# Substitutions in a minibinder against a Dickeya reductase

The surface covered by this 70-residue minibinder, on 3-oxoacyl-[acyl-carrier protein] reductase from Dickeya, consisted of an exposed strand edge, a glycine-rich loop and several flanking helices. All structures and outcomes here came from computation, and no affinity was measured.

Target sequence: MANVSKITTTLHGLVNVIGGGRPCNIRDLDLDDWDFSLALNLTAPFHCLQLALPLLERAKGSVINFSSVAAYTGGAFGPHYASVKSGILGLTRSAARELGPYGIRVNAISPGPVDTEMTHSLPAEVLKKIIDETPLRRMVTTSEIASAVNYFLDEATSTTGQSLVIDGGRFFN

Starting binder: MLEKNGVKIEDGIVSALPGKDAKLTSKKAEYVLINTYTKKDPDKIYLLLFKRDPETGKLVLVEIIVIPVR

Predicted complex (target, then binder):
Amino acid sequence: MANVSKITTTLHGLVNVIGGGRPCNIRDLDLDDWDFSLALNLTAPFHCLQLALPLLERAKGSVINFSSVAAYTGGAFGPHYASVKSGILGLTRSAARELGPYGIRVNAISPGPVDTEMTHSLPAEVLKKIIDETPLRRMVTTSEIASAVNYFLDEATSTTGQSLVIDGGRFFN
Amino acid sequence: MLEKNGVKIEDGIVSALPGKDAKLTSKKAEYVLINTYTKKDPDKIYLLLFKRDPETGKLVLVEIIVIPVR
């Protein structure tokens, strides 16, 4: 954060897109992988928010946290991933409550499957199943995700503490 | 020295964001910080600082900061 402060005194947006780790079942998950998921997917977004807070205050900025539909449904990546993405929703609500008086809005985007180079490399039958199970009969595009980020940055002036599910209708919140 | 798009990030993590074909824009935000992660460098987090181009509205990468996960 010291390097950011040398470039700007204000920060109009913070987008916490961190998401990663190794899929694993309860049976096989060791505590080091659990702790890594907490550090990467939950602690790091919190710490970035904490460090960015003075700059966000000056700009009355917007914070967008990336959760996942797995926070609601459990998902397919295991208990560590679902737990930390649910924790992101709690962080979003808590930060929104605390920071609202400073004009800072804090919201989450909870994507389902997104059309990326990585998901294009999935087996054709897996892709077909995803599409067939999606009410809009297509995967979400990266442009659609970017538009939601732009909305929260620019236009969502009365929205804070909320999660926007973007998954083509696969899950109803 | 910054690389163009500067950071080789796995598509699954970065693809939820504009940084390839779907450019992020804003009418109002001058500076936006995006943190992200890639499997190719599993012990690091990348903080990407973007500045809005006032002529186009596009958020243009101006700084990359690398910090450890732990």
């Amino acid at each position: 954060m010291a390097n950011v402060s040398k470039i700007t005194t204000t920060l109009h947006g913070l987008v916490n897109v961190i998401g990663g780790g190794r899929p694993c079942n309860i049976r096989d998950l060791d505590l080091d992988d659990w702790d890594f998921s907490l550090a990467l997917n939950l602690t790091a977004p919190f710490h970035c928010l904490q460090l960015a807070l003075p700059l966000l205050e000056r700009a009355k900025g917007s914070v967008i946290n990336f959760s996942s539909v797995a926070a609601y449904t459990g998902g397919a990546f295991g208990p560590h991933y679902a737990s930390v993405k649910s924790g992101i929703l709690g962080l979003t609500r808590s930060a929104a409550r605390e920071l609202g008086p400073y004009g800072i809005r804090v919201n989450a985007i909870s994507p389902g499957p997104v059309d990326t180079e990585m998901t294009h490399s999935l087996p054709a039958e897996v892709l077909k199943k995803i599409i067939d199970e999606t009410p809009l009969r297509r995967m979400v595009t990266t442009s659609e995700i970017a538009s939601a980020v732009n909305y929260f940055l620019d236009e969502a002036t009365s929205t804070t503490g909320q999660s926007l599910v973007i998954d083509g209708g696969r899950f109803f919140n | 020295m910054l690389e163009k798009n500067g950071v080789k990030i796995e598509d699954g993590i970065v693809s939820a964001l504009p940084g390839k074909d779907a450019k992020l824009t804003s009418k109002k935000a001058e500076y936006v910080l995006i943190n992200t992660y890639t499997k190719k460098d599993p012990d690091k987090i990348y903080l990407l600082l973007f500045k809005r181009d006032p002529e186009t509205g596009k958020l243009v990468l101006v700084e990359i900061i690398v910090i450890p996960v732990r």

In the starting model, binder residues Y31 to N35 paired backbone to backbone with the target's H12 to V17. On one side, the binder loop from T25 to K28 hydrogen-bonded to target N150 and D154. On the other, binder Y37 and V69 lay against target F36 and L40. Each mutant was built from, and compared with, the best design so far, called the reference.

## D11M

Introducing D11M into the binder kept its predicted affinity about the same. The loop aspartate had only grazed target M118, and methionine found no steady partner, so neither side chain appeared to contribute much. Binder L17 lost its packing against target F66 without evident cost. The starting design remained the reference.

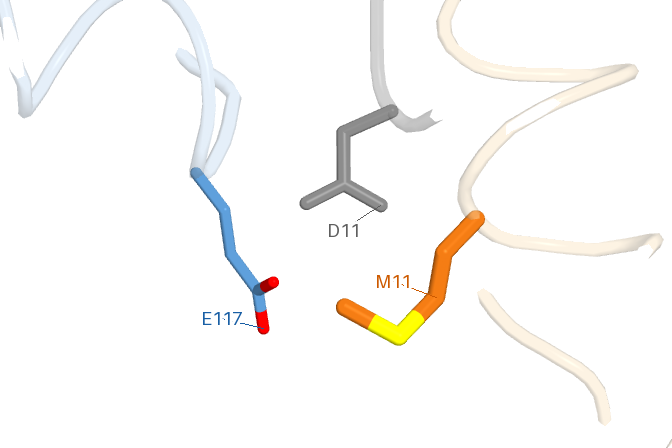
D11M near target E117, with the old binder laid onto the new pose, the old side chain gray, the new one orange and target residues blue. Dashes in these pictures mark polar contacts in a single prediction; the text goes by what most predictions agree on, which may be fewer bonds.

## I67K

When I67K was applied, predicted binding went up. The isoleucine, in the binder's fifth strand, had made no steady target contact, and lysine only brushed target H47. Nearby, binder N35 switched a hydrogen bond from the backbone of target V17 to that of A44, binder T36 took up a bond to V17, and binder Y37 traded target F36 for I18. The benefit may therefore have been indirect, since the lysine's own contact explained little. This mutant became the reference.

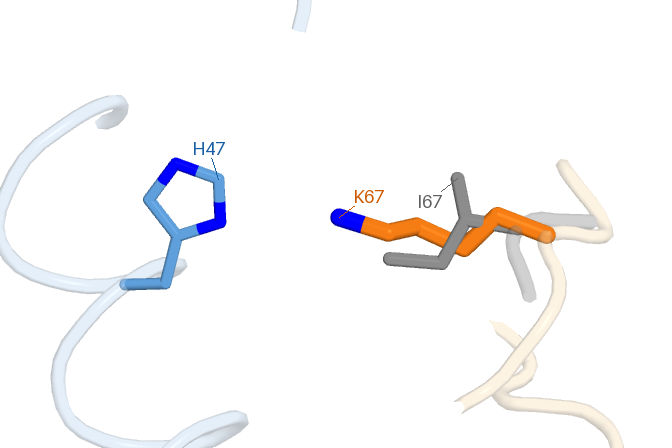
I67K beside target H47.

## Y37W

The predicted consequence of Y37W was preserved binding. Tyrosine in this binder loop had rested on target I18, G19, G20 and L40, with a hydrogen bond to the G19 backbone. Tryptophan gave up G19 but covered the rest. Glycines leave their backbone exposed to flat rings, and the broader ring perhaps offset the missing bond. The substitution was not kept.

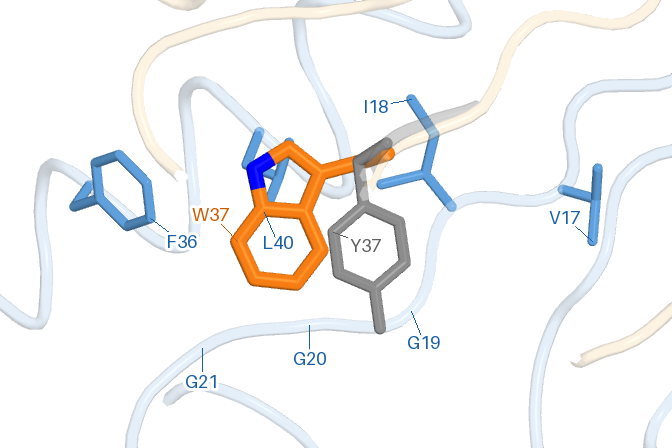
Y37W beside target V17 to G21, F36 and L40.

## Y37W, T38S, L59F and K67R

Against the reference, the Y37W, T38S, L59F and K67R mutant was predicted to bind tighter. Tryptophan lay on target G20 and L40, neither S38 nor F59 of the binder had a steady partner, and arginine skimmed target H47 as lysine had.

Elsewhere, the backbones of binder K23 and S26 gained hydrogen bonds to target N150, and S26 settled against target L153, while binder L17, P18 and L24 lost some packing. Firmer anchoring of this loop was a plausible cause, but no single substitution could be credited, and Y37W alone had been neutral. All four were carried into the new reference.

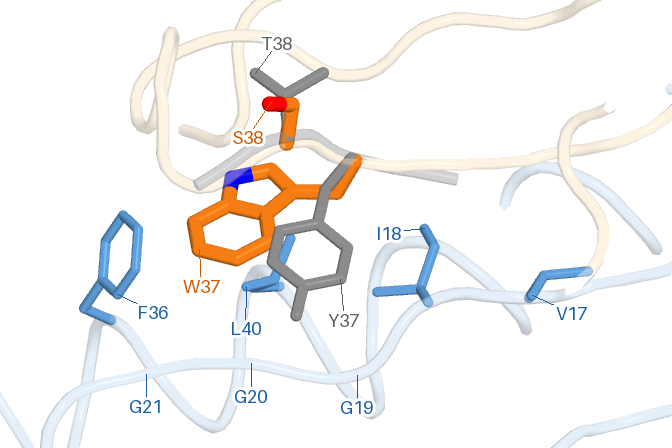
Y37W and T38S, with target V17 to G21, F36 and L40.

## R70W

Introducing R70W left the computed affinity essentially unchanged. The binder's terminal arginine had formed a salt bridge and a hydrogen bond with target D32 while leaning on F36. Tryptophan abandoned D32 and spread over target D35, F36 and A39. Packing apparently compensated for the charge pair, which is often worth little when exposed to water. The reference kept its arginine.

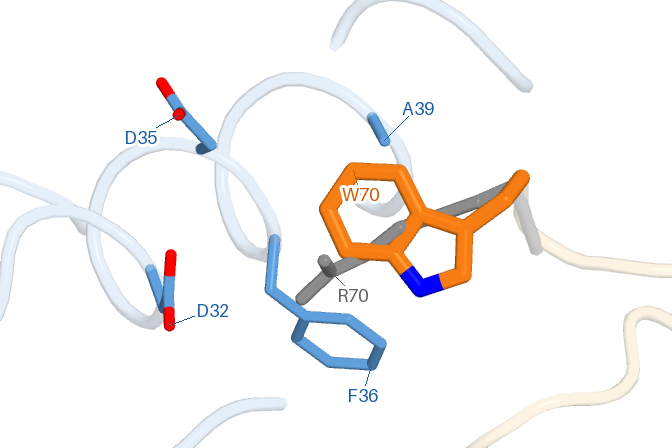
R70W with target D32, D35, F36 and A39.

## E63V

With E63V applied, predicted binding stayed flat. Glutamate, in the binder's fifth strand, had hydrogen-bonded to target N3 and packed on N3 and I7. The shorter, nonpolar valine retained only I7, suggesting that the polar link to this helix was dispensable. The reference was unchanged.

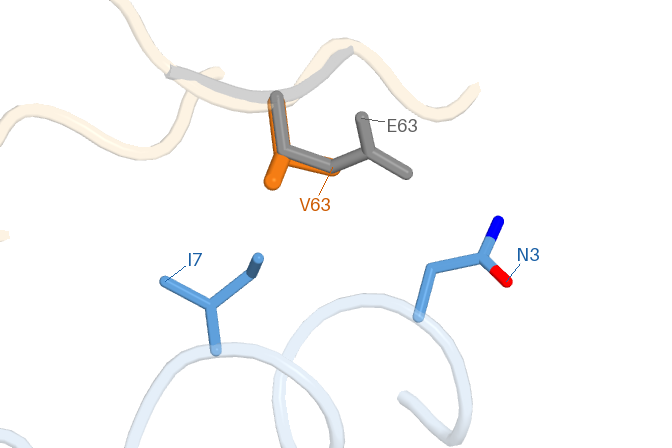
E63V beside target N3 and I7.

## G19K

G19K resulted in preserved binding in the prediction. The loop glycine had barely reached target T142, whereas lysine formed a salt bridge with target E117. Binder A16 and L17 also gained packing, but the backbone of binder K28 lost its hydrogen bond to target D154. Gains and losses may have cancelled, and the lysine was not adopted.

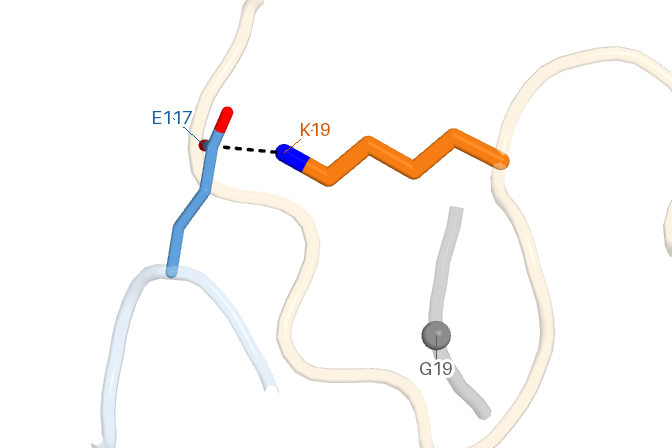
G19K and target E117, with the old binder laid onto the new pose.

## L2I, E10D, S15D and V62I

The L2I, E10D, S15D and V62I mutant and the reference were predicted to bind about equally. Binder positions 2 and 10 had no steady contact before or after, the new aspartate at 15 just grazed target T116 and T142, and position 62 still skimmed target I7. These mostly conservative changes lay outside the interface or at its rim, which probably explained the tolerance. None was kept.

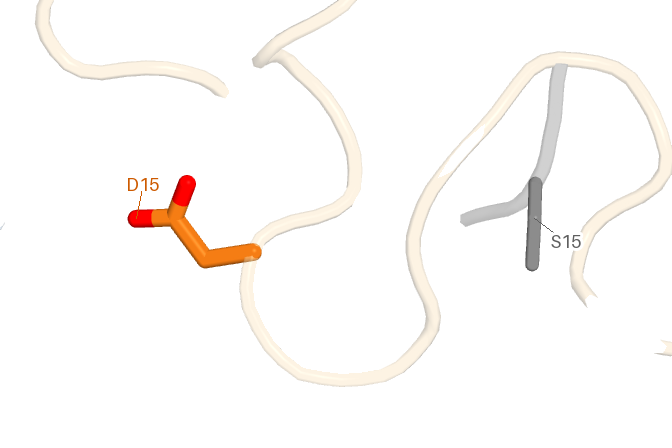
S15D, with the old binder laid onto the new pose and no target residue close enough to draw.

## I65A

Introducing I65A maintained the binder's predicted affinity. Isoleucine, in the fifth strand, had packed on target N3, which alanine hardly reached. Trimming a buried hydrophobic side chain is usually costly, so this contact with a polar residue was probably peripheral. The reference stayed as it was.

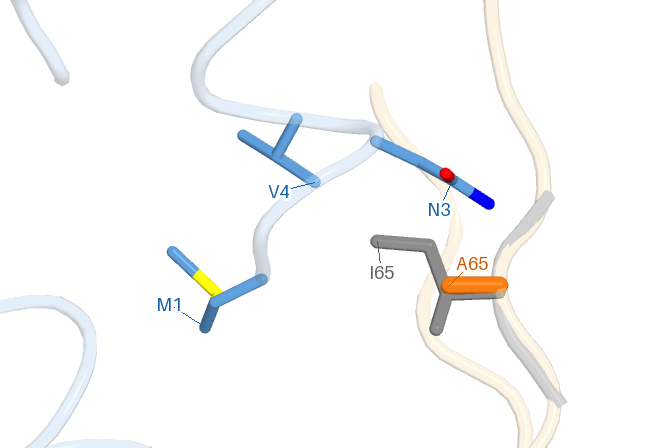
I65A near target M1, N3 and V4.

## S26G

When S26G was applied, predicted binding went down. This loop serine had hydrogen-bonded to target N150 through its backbone, packed on L153 and hydrogen-bonded to D154. Glycine retained only a faint touch on D154. It has no hydroxyl to offer a carboxylate, and its flexibility may also have loosened the loop. New contacts from binder A29 to target D154 and binder V32 to target L153 evidently did not compensate. Serine was retained.

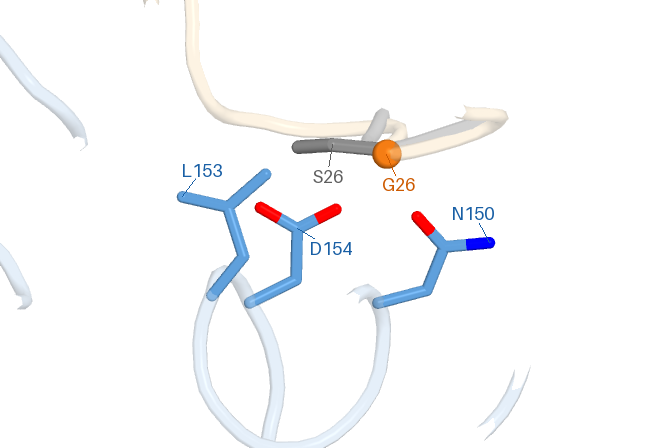
S26G with target N150, L153 and D154.

## L24S, P42V, L49Y and R67H

The predicted consequence of L24S, P42V, L49Y and R67H was weakened binding. Binder position 24 exchanged light contacts with target N150 and L153 for one with E155, and position 42 still grazed target F36. The tyrosine packed on target I7, T8 and L11 and hydrogen-bonded to T8, while the histidine met target M1.

Despite these additions, binder K23 and T25 lost their hydrogen bonds to target N150. L24S sat between them and was a reasonable suspect, but it was never tested alone. The mutant was set aside.

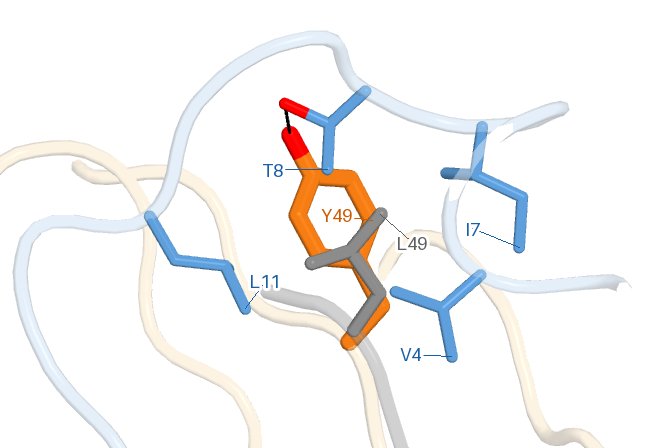
L49Y with target V4, I7, T8 and L11.

## K20T, S26V, K28E and I45V

Compared with the reference, the K20T, S26V, K28E and I45V mutant was expected to bind more weakly. Binder positions 20, 26 and 28 all lost steady contact, removing a salt bridge to target E117 and hydrogen bonds to N150 and D154. Binder K23 and T25 also released N150, and valine at 45 only brushed target I18, L40 and A44.

Valine, like glycine, could not replace the serine hydroxyl, and glutamate may have been repelled by target D154, although the individual effects could not be separated. The reference stood.

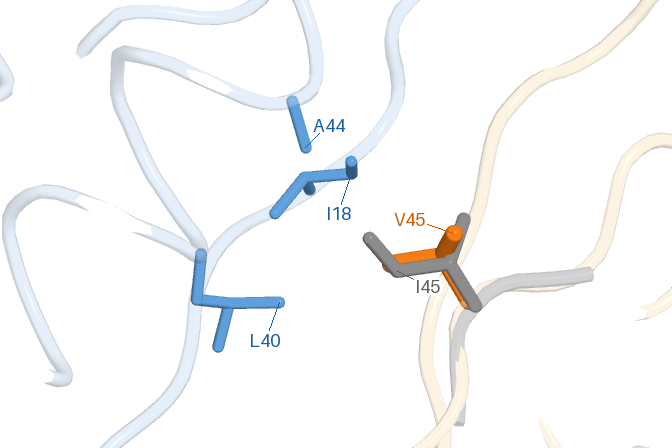
I45V near target I18, L40 and A44.

## L17Y, K20R, A29T and E30M

Introducing L17Y, K20R, A29T and E30M lowered the predicted affinity. Leucine had fitted against target A146 and V149, but the larger tyrosine scarcely touched A146. Arginine lost lysine's salt bridge to target E117 despite having the same charge. Threonine merely grazed target H12, and methionine packed on H12 without the former backbone hydrogen bond. Binder K23 and T25 again let go of target N150, suggesting a displaced loop with no identifiable single cause. Nothing was carried forward.

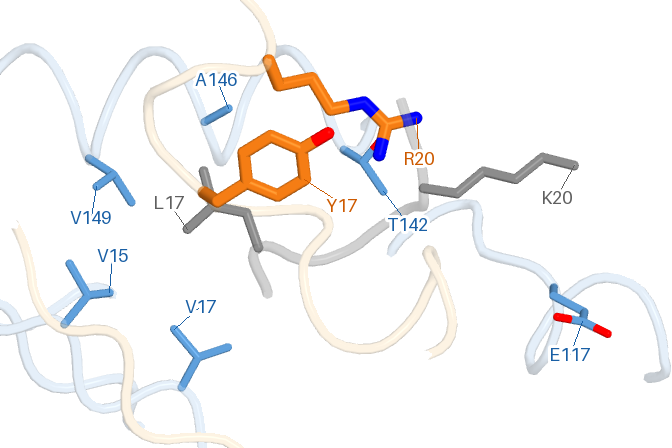
L17Y and K20R, with target V15, V17, E117, T142, A146 and V149.

## L49M

With L49M in place, computed binding held level. Leucine, in the binder's fourth strand, had packed on target V4 and I7, and the flexible methionine reached L11 instead. One hydrophobic contact seemed to serve as well as another on this nonpolar patch. The reference kept leucine.

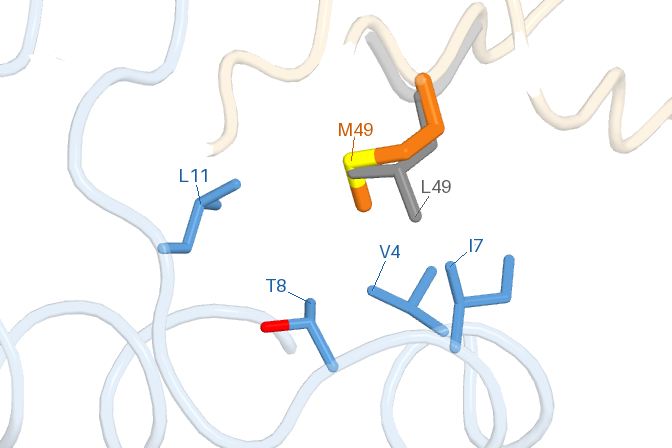
L49M with target V4, I7, T8 and L11.

## A22E, K28H, W37M and L49M

A22E, K28H, W37M and L49M together led to weaker predicted binding. Glutamate lost alanine's packing on target T142, and histidine lacked the hydrogen bonds that binder K28 had made with target D154. Binder S26 also lost its hold on target N150 and L153. Both methionines stayed well packed, and L49M alone had been neutral, so the loop substitutions at 22 and 28 were the likelier causes. The mutant was not kept.

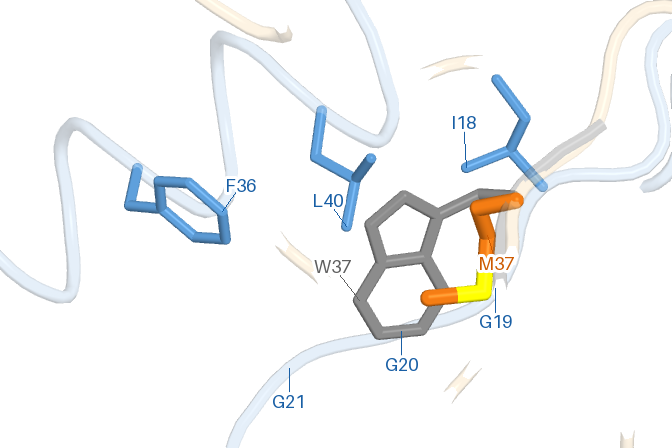
W37M beside target I18 to G21, F36 and L40.

## A29I

The A29I mutant was predicted to bind more weakly than the reference. Alanine had only skimmed target H12 and D154, and isoleucine packed against both. However, binder T25 and S26 lost their hydrogen bonds to target N150. The bulky, branched side chain probably shifted the loop, adding local contact at the expense of its anchor. Alanine stayed.

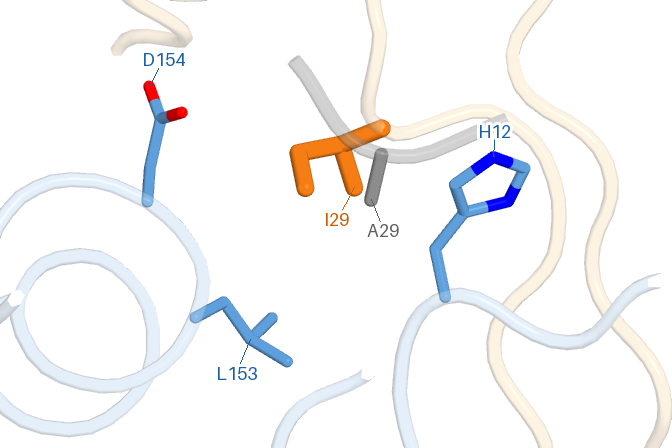
A29I with target H12, L153 and D154.

## The best design and what the target favored

The best design carried Y37W, T38S, L59F and K67R, with position 67 having passed through lysine. It was predicted to bind better than the start, and its interface was modelled with confidence.

Final binder: MLEKNGVKIEDGIVSALPGKDAKLTSKKAEYVLINTWSKKDPDKIYLLLFKRDPETGKFVLVEIIVRPVR

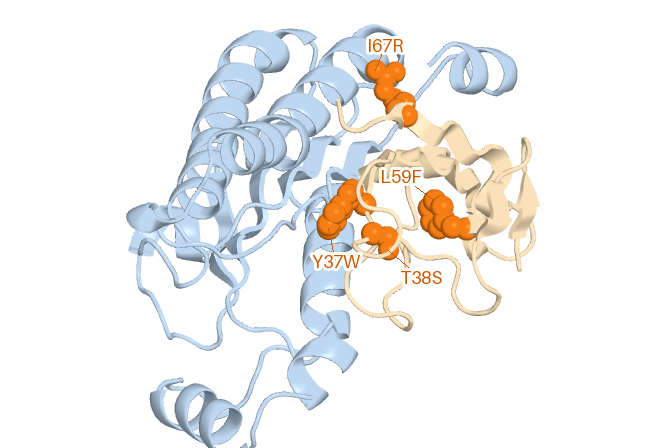
The final complex, with the target pale blue, the binder pale orange and side chains that differ from the start as orange spheres.

The predictions favored keeping the binder loop from K23 to K28 seated on target N150 and D154. Every mutant predicted to be weaker had lost hydrogen bonding to N150. Single substitutions supported a small hydroxyl-bearing serine at binder position 26 and a small alanine at 29, so glycine at the former and bulk at the latter were best avoided. Combined mutants argued more tentatively for keeping binder L17, K20, A22, L24 and K28, and against placing an acid near target D154.

Binder Y31 to N35 supplied the central strand pairing and packing, though these residues were never varied. Beside them, the models suited an aromatic residue at binder position 37, over target G20 and L40, and leucine or methionine at 49. Lysine or arginine at 67 accompanied both predicted gains, while positions 63, 65 and 70 tolerated quite different side chains. Overall, the predictions favored preserving the loop's hydrogen bonds over adding contacts at the rim.